# Swapping side chains on a minibinder for an M1 aminopeptidase domain

The target was a peptidase M1 membrane alanine aminopeptidase domain-containing protein from Eubacteriales, and the sequence used may represent just one domain. The site lay across several helices and neighbouring loops, and the binder was a 69-residue miniprotein that met it with two helices of its own.

Target sequence: MAGGGYAGDGASLLDEADFTAHNLGDADKGGGAAEVMIHELVHQWWGLGNMFDTADPWSAEGLTCYTTYRIAKELYGEDYAREHYVNQWRAEVEDYYLNFYVRRPEYLEALPEAERLAISNSLSGMRRYSEMPLKILKAEELVGGEAAMDELLHGLFNRELDPMYPYLTYQEFLDACGLTEEDLTLD

Starting binder: GRESFIKIFRRHAEELLARARELVEEFLEEYGDDASPDERRELAERLADAIRDQAPAYRADYRDQENGR

Here is the predicted structure of the unmutated complex.
């Protein structure tokens, strides 16, 4: 199975995911492993089908989380998607900015390297998985709503690639939306 | 106009989840709660294959709509 390509990457994530058969039995009701499966399917669009220039917090995860939210909204309704995605993203962003090491980075820099890297990676994840999808949701509002964002993302996916740099960058996303980084600053 | 990418994704997500449910139900019928670690890993591998198998179909569906402009 893990011989390469998509299956190798997807298999690695699924192998580390603690899937129980019971989680997938609730697929019609949302939650759990069903939405992990959806998230990994979306990576076939963002990440594998369209490579990303990782410039933390920009990565494939922001658009993947946003797209998963949009699918969940279609499958399970607006209240579900708001509660399980948007509200969770907001809570995690709040936790990020209240984090001791975010507020006092000198103490993080003083830790042994292994511990410092583990904490830094965890903090970076909060931005990649929660802050960035919130910024993308804000971009959706600023460009005029879901249909407008869908058209912009459609164009980004189908853009002609620069053979010297075939990666989707945050600046390309901003340019497609007609926005600046400052426009997407969260409260 | 053409179908939005979210509706394309939704359709393929529904297909993937239906296939995943079949795999889980077959697994539970055969092993129940007594599955070994190797058997659980084999289920995870089958689920990953379902994701991999679904990806070409939704990319083709999407590209067909571009060519129908």

The middle of the site was largely hydrophobic, formed by target Met37, Ile38, Leu41, Trp45 and Ile71. Around it lay Glu74 and Leu75, a helical stretch from Asp150 to Asn158, and the target's N-terminal region. Every structure and binding effect described here came from computation, with nothing measured. Each trial was made on the best design so far, the current lead, and compared with it.

## Trial 1: Ile6Asp and Ile51Val

Binder Ile6, in the first helix, rested against target Arg70 and Glu74, while Ile51, in the second, lay against target Tyr6, Met37 and Glu40. Introducing Ile6Asp and Ile51Val together gave a large decline in predicted binding, and the starting design remained the lead.

The binder could no longer be placed reliably, so there were no new contacts to interpret. Aspartate may have been repelled by target Glu74, and valine may have left a gap beside Met37, but the two effects could not be separated.

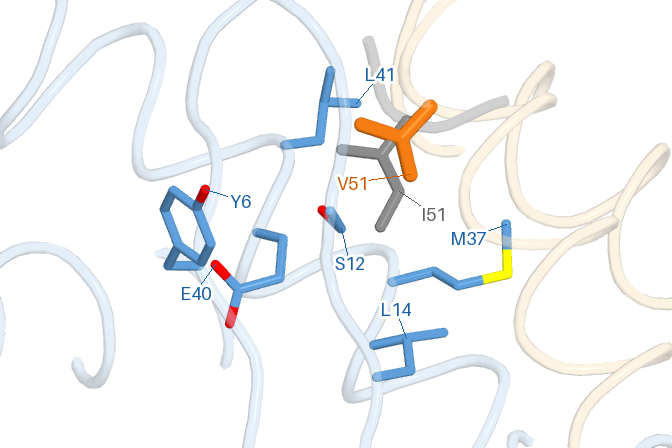
Binder Ile51Val near target Tyr6, Met37, Glu40 and Leu41, with the old side chain in gray, the new one in orange and target residues in blue. Dashes in these pictures mark polar contacts in a single prediction; the description keeps to bonds found in a majority of the models.

## Trial 2: Ala44Lys

Binder Ala44, in the second helix, only grazed target Leu14 and Asp15. With Ala44Lys, predicted affinity was essentially unaltered, and the swap was not kept.

The lysine lay against target Ala11 and hydrogen-bonded to its backbone. Such a bond at an exposed edge probably gained little, since water could satisfy the same groups.

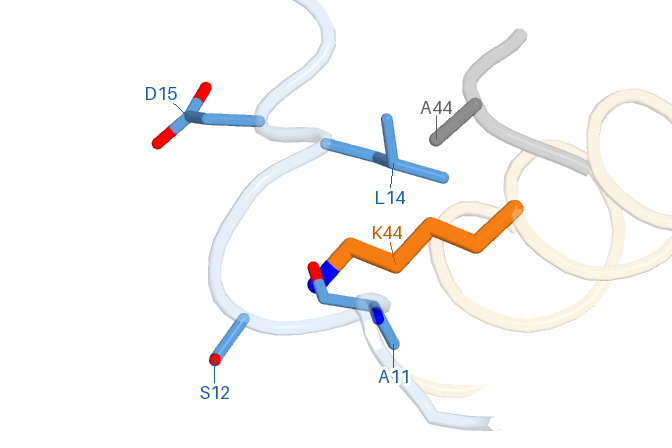
Binder Ala44Lys beside target Ala11, Ser12, Leu14 and Asp15.

## Trial 3: Arg10Ala

Binder Arg10, in the first helix, leaned on target Glu74 and Leu75 and formed a salt bridge with the glutamate. Given Arg10Ala, predicted binding rose, and this design became the current lead.

Alanine gave up the salt bridge but still touched both residues. Elsewhere, binder Leu17 reached target Met37, and several peripheral contacts shifted. The small, helix-favoring side chain may have let the helix settle more comfortably, and the bridge may have been dispensable because binder Lys7 also paired with Glu74.

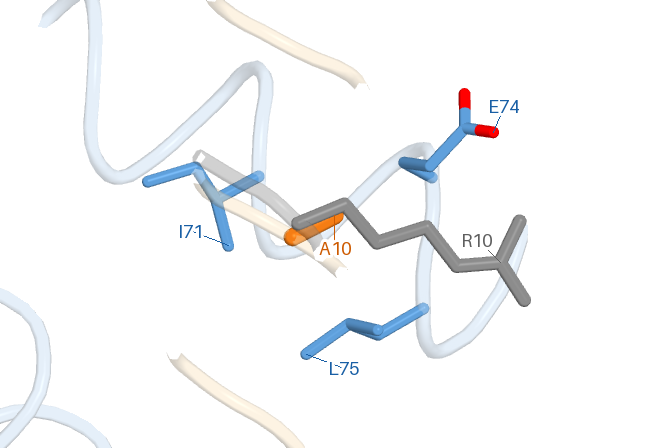
Binder Arg10Ala facing target Ile71, Glu74 and Leu75.

## Trial 4: Ala10Ile

The newly placed binder Ala10 sat against target Glu74 and Leu75. Ala10Ile worsened the predicted affinity, so alanine stayed.

Isoleucine touched target Ile71 and Glu74 instead, and binder Leu17 lost Met37, although binder Phe5 and Ile6 found additional partners. As alanine had outperformed both a long charged residue and a branched hydrophobic one, the likeliest explanation was limited room between the helices.

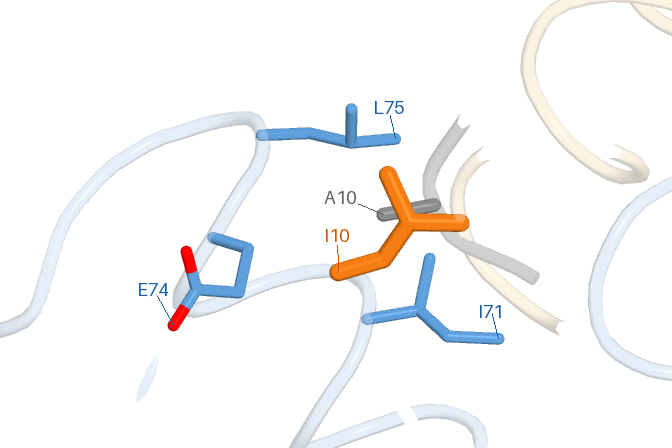
Binder Ala10Ile facing target Ile71, Glu74 and Leu75.

## Trial 5: Phe5Gln

Binder Phe5, near the start of the first helix, lay against target Asp150 and Leu153. Introducing Phe5Gln brought a decline in modelled binding, and the swap was discarded.

Glutamine made only glancing contact with target Asp150 and His154. Binder Arg2 stopped resting on His154, and binder Tyr62 lost a hydrogen bond to it. A flexible amide was probably a poor substitute for a broad nonpolar ring that covered Leu153 and may have steadied its neighbours.

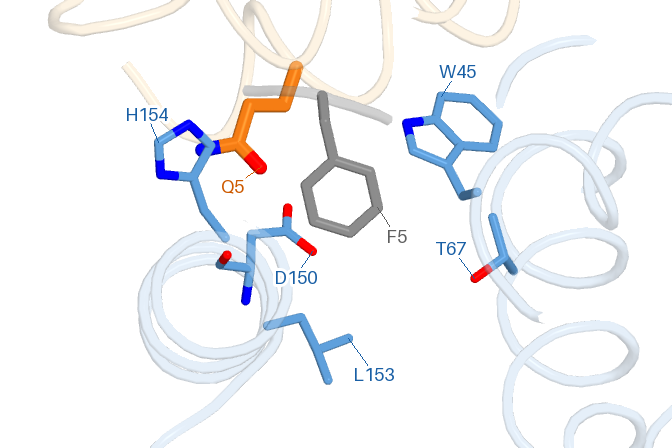
Binder Phe5Gln among target Trp45, Asp150, Leu153 and His154.

## Trial 6: Val24Gln and Arg59Phe

Binder Val24, in the first helix, touched target loop residues Thr20, Ala21 and Leu24, while Arg59, in the second, only brushed target Gln44. With Val24Gln and Arg59Phe together, predicted affinity improved, and both entered the current lead.

Gln24 hydrogen-bonded to target Asn23 and the backbone of Thr20 and Ala21, while staying against Ala21 and Leu24. Phe59 settled against target Gln44, Trp45 and Phe157. An amide suits exposed loop backbone and a phenyl ring suits an aromatic patch, so either swap, or both, could have supplied the gain.

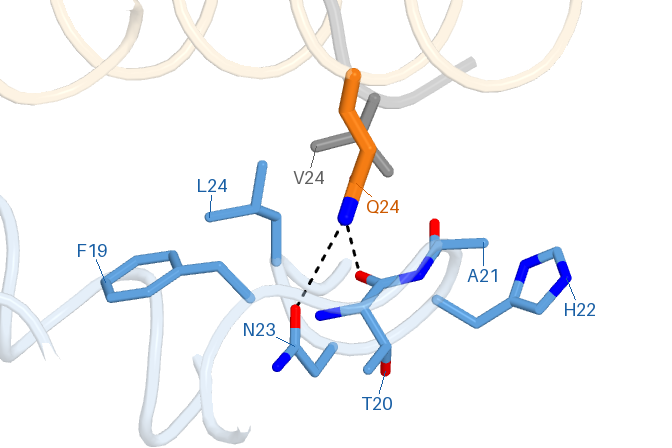
Binder Val24Gln beside target residues Phe19 through Leu24.

## Trial 7: Ile51Arg

Binder Ile51 sat in the middle of the interface against target Met37, Glu40 and Leu41. Given Ile51Arg, predicted binding dropped sharply, and isoleucine was retained.

Arginine hydrogen-bonded to target Ser12 and still touched Glu40 and Leu41, but it lost Met37 and formed no salt bridge with Glu40. The likely cost was placing a charge where a compact hydrocarbon had fitted.

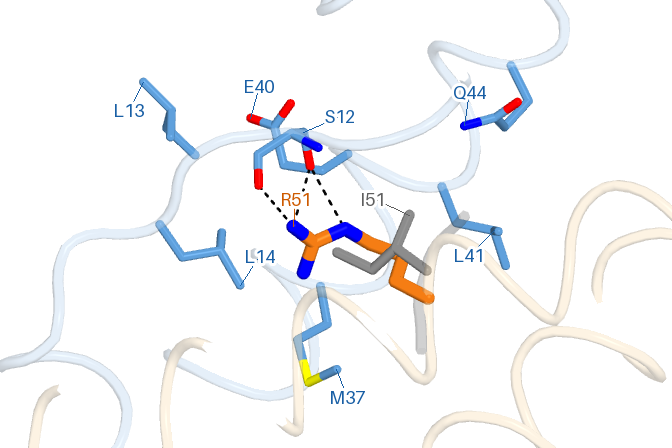
Binder Ile51Arg among target Ser12, Met37, Glu40 and Leu41.

## Trial 8: Gln24Glu and Ala48Asp

Binder Gln24 made its hydrogen bonds to the target loop at Thr20, Ala21 and Asn23, and binder Ala48, in the second helix, touched target Gly10 and Ala11. Gln24Glu with Ala48Asp roughly maintained the predicted affinity, and neither was adopted.

Glu24 lost the hydrogen bonds and kept only its contact with target Leu24. Asp48 lay against target Leu13 and Leu14 and bonded to their backbone. A gain may have offset a loss, or both positions may simply have been tolerant.

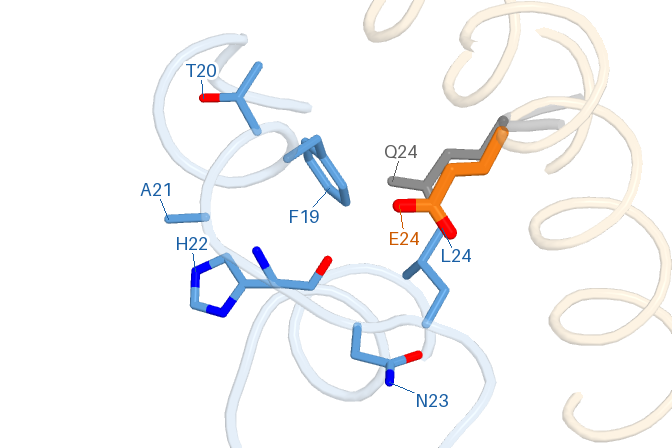
Binder Gln24Glu beside target residues Phe19 through Leu24.

## Trial 9: Ala55Gly

Binder Ala55, in the second helix, rested its methyl group on target Gln44. Introducing Ala55Gly produced no appreciable shift in predicted binding, and the lead stood.

Glycine was left only skimming target Leu41 and Gln44, while binder Glu66 picked up contact with target His154. The methyl group apparently contributed little, even though alanine generally supports a helix better than glycine.

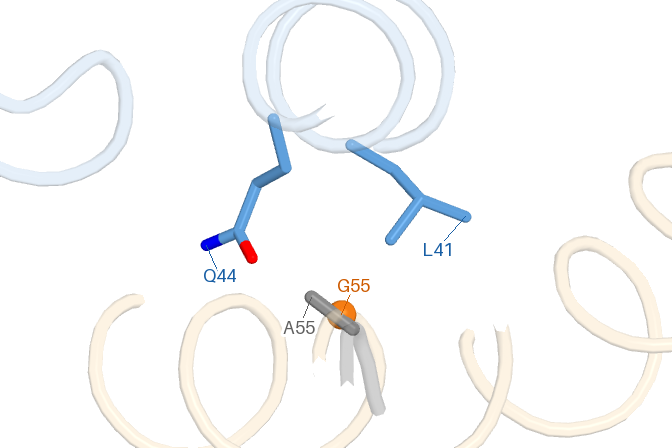
Binder Ala55Gly opposite target Leu41 and Gln44.

## Trial 10: Arg2His and Ala10Tyr

Binder Arg2, in the N-terminal loop, formed a salt bridge with target Glu151 and both touched and hydrogen-bonded to His154. Binder Ala10 still faced target Glu74 and Leu75. With Arg2His and Ala10Tyr, predicted affinity was severely compromised, and both were rejected.

Histidine preserved the interactions with His154 but lost the bridge. Tyrosine touched the same residues as alanine, yet binder Lys7 lost its bridge to Glu74 and binder Ile51 lost target Leu41. Crowding at position 10 would fit the earlier trials, though the histidine could also have been responsible.

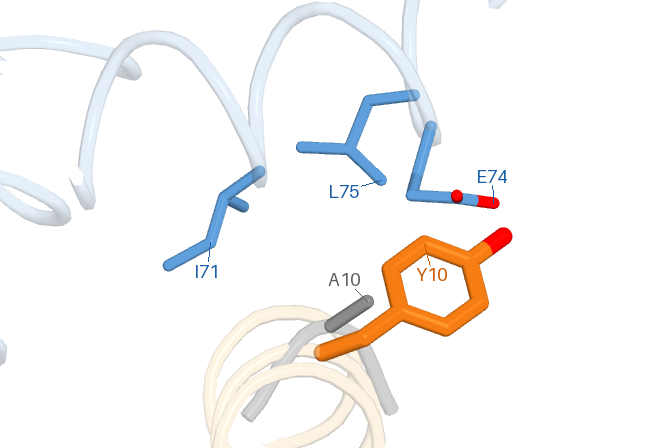
Binder Ala10Tyr facing target Ile71, Glu74 and Leu75.

## Trial 11: Arg52Val

Binder Arg52, in the second helix, donated a hydrogen bond to the backbone of target Gly8. Given Arg52Val, computed binding stayed about level, and the swap was not carried forward.

Valine hardly reached Gly8, and no other contacts changed. This glycine-rich stretch of the target was probably too flexible for the bond to be worth much.

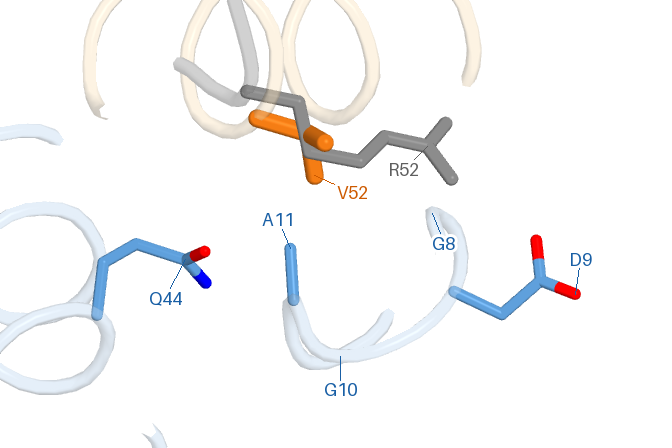
Binder Arg52Val near target Gly8, Asp9, Gly10 and Ala11.

## Trial 12: Arg40Gln

Binder Arg40, in the second helix, lay alongside target Glu16. Arg40Gln left the predicted affinity much as it was, so the lead did not change.

Glutamine largely withdrew from Glu16, while binder Arg41 moved against it and binder Ala48 met target Leu14. The neighbouring arginine may have compensated, and Arg40 had had no salt bridge to lose.

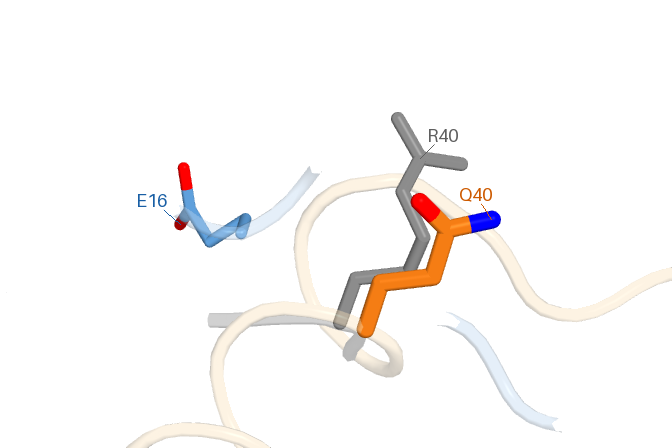
Binder Arg40Gln near target Glu16.

## Trial 13: Phe5Asn

In the current lead, binder Phe5 lay against target Trp45, Asp150 and Leu153. Introducing Phe5Asn caused a steep decline in predicted binding, and phenylalanine stayed.

Asparagine made only marginal contact with Trp45 and Asp150, and binder Tyr62 again lost a hydrogen bond to target His154. Like glutamine, it probably left the nonpolar surface uncovered. Its shorter reach may have added to the penalty, although the two amides were tried on different leads.

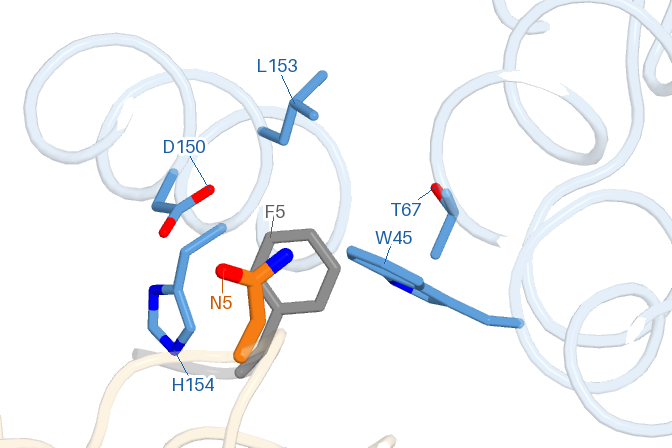
Binder Phe5Asn among target Trp45, Asp150, Leu153 and His154.

## Trial 14: Tyr58Val

Binder Tyr58, in the second helix, rested against target Trp45. With Tyr58Val, predicted affinity improved, and this design became the current lead.

Valine only grazed target Leu41, and binder Gln24 lost its hydrogen bond to the backbone of target Ala21, so the contacts did not explain the gain. One possibility was that removing a bulky ring eased crowding near Trp45, which binder Phe59 also touched.

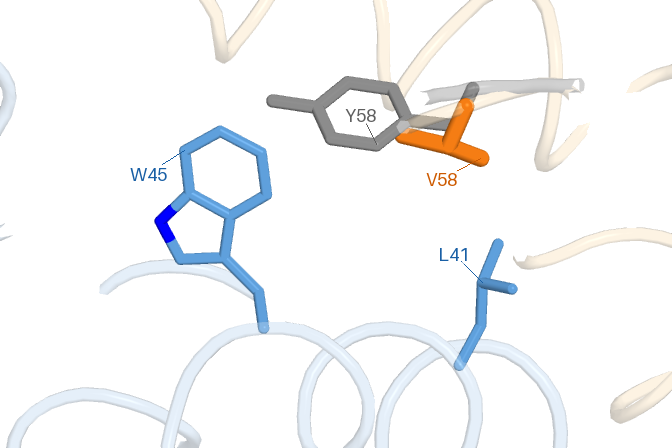
Binder Tyr58Val near target Leu41 and Trp45.

## Trial 15: Phe5Val and Ala44Leu

Binder Phe5 still spanned target Trp45, Asp150 and Leu153, and binder Ala44 now touched target Glu16. Given Phe5Val and Ala44Leu, predicted binding dropped, and neither was kept.

Valine held on to Trp45 alone, and binder Tyr62 lost contact with that tryptophan. Leu44 spread across target Leu14, Glu16 and Phe19, but any benefit was evidently too small to rescue the pair. The earlier trials made position 5 the likelier source of the loss.

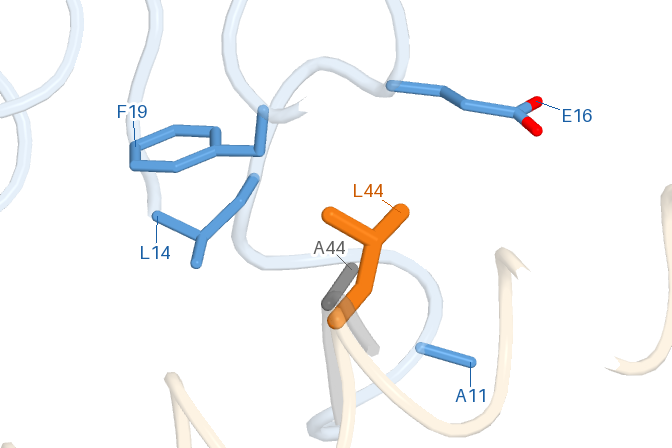
Binder Ala44Leu beside target Ala11, Leu14, Glu16 and Phe19.

## Trial 16: Phe5Val

Here binder Phe5, lying against target Trp45, Asp150 and Leu153, was changed by itself. Phe5Val worsened the predicted affinity and was not adopted.

Valine again reached only Trp45, and binder Lys7 lost its salt bridge to target Glu74, among other shifts. This swap was therefore enough to cause a decline without Ala44Leu. Since valine and both amides fell short, the position seemed to need size as well as hydrophobicity.

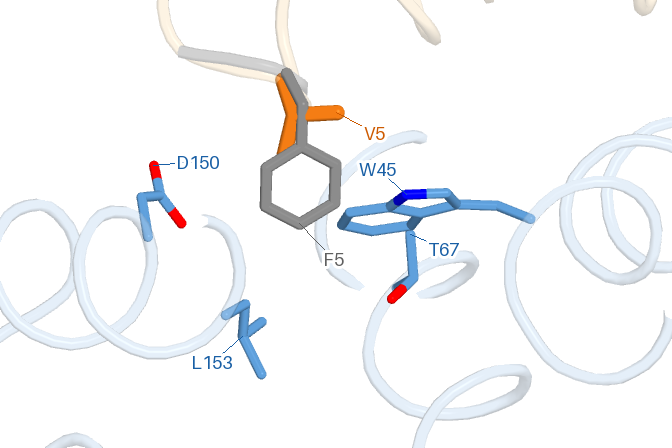
Binder Phe5Val among target Trp45, Thr67, Asp150 and Leu153.

## The final design and what the target wants

The best design overall came from trial 14 and carried Arg10Ala, Val24Gln, Tyr58Val and Arg59Phe. It was predicted to bind far better than the starting design, with a confidently modelled interface.

Final binder: GRESFIKIFARHAEELLARARELQEEFLEEYGDDASPDERRELAERLADAIRDQAPAVFADYRDQENGR

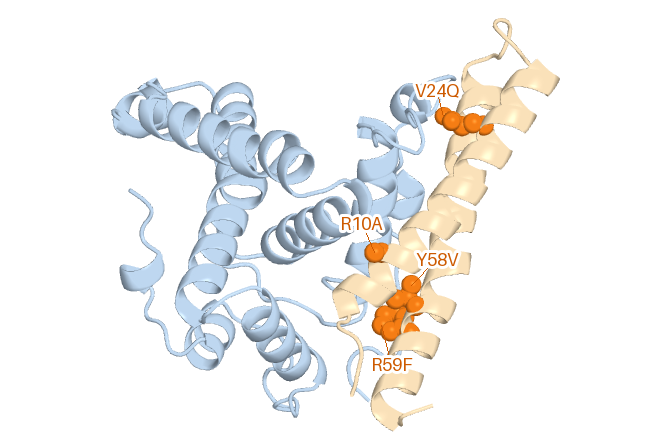
The whole final complex, with the target in pale blue, the binder in pale orange and the side chains that differ from the start as orange spheres.

The predictions favored a well-fitted hydrophobic centre. The clearest needs were a large nonpolar ring at binder position 5, against target Trp45 and Leu153, and a compact hydrocarbon such as isoleucine at 51, against target Met37 and Leu41. Binder Phe9, Leu16, Leu17, Leu47 and Tyr62 filled out the modelled interface, although none was varied.

Smaller residues were favored at binder positions 10 and 58, alanine and valine respectively. Gln24 against the target loop and Phe59 against target Trp45 and Phe157 were favored as a pair. Swaps at binder positions 40, 52 and 55, and lysine at 44, made little predicted difference, and added hydrogen bonds at the edge did not guarantee a gain.

The predictions argued against small or polar residues at binder position 5, bulk at 10 and arginine at 51. They also suggested caution with Ile6Asp, Ile51Val and Arg2His, each seen only within a strongly disfavored pair.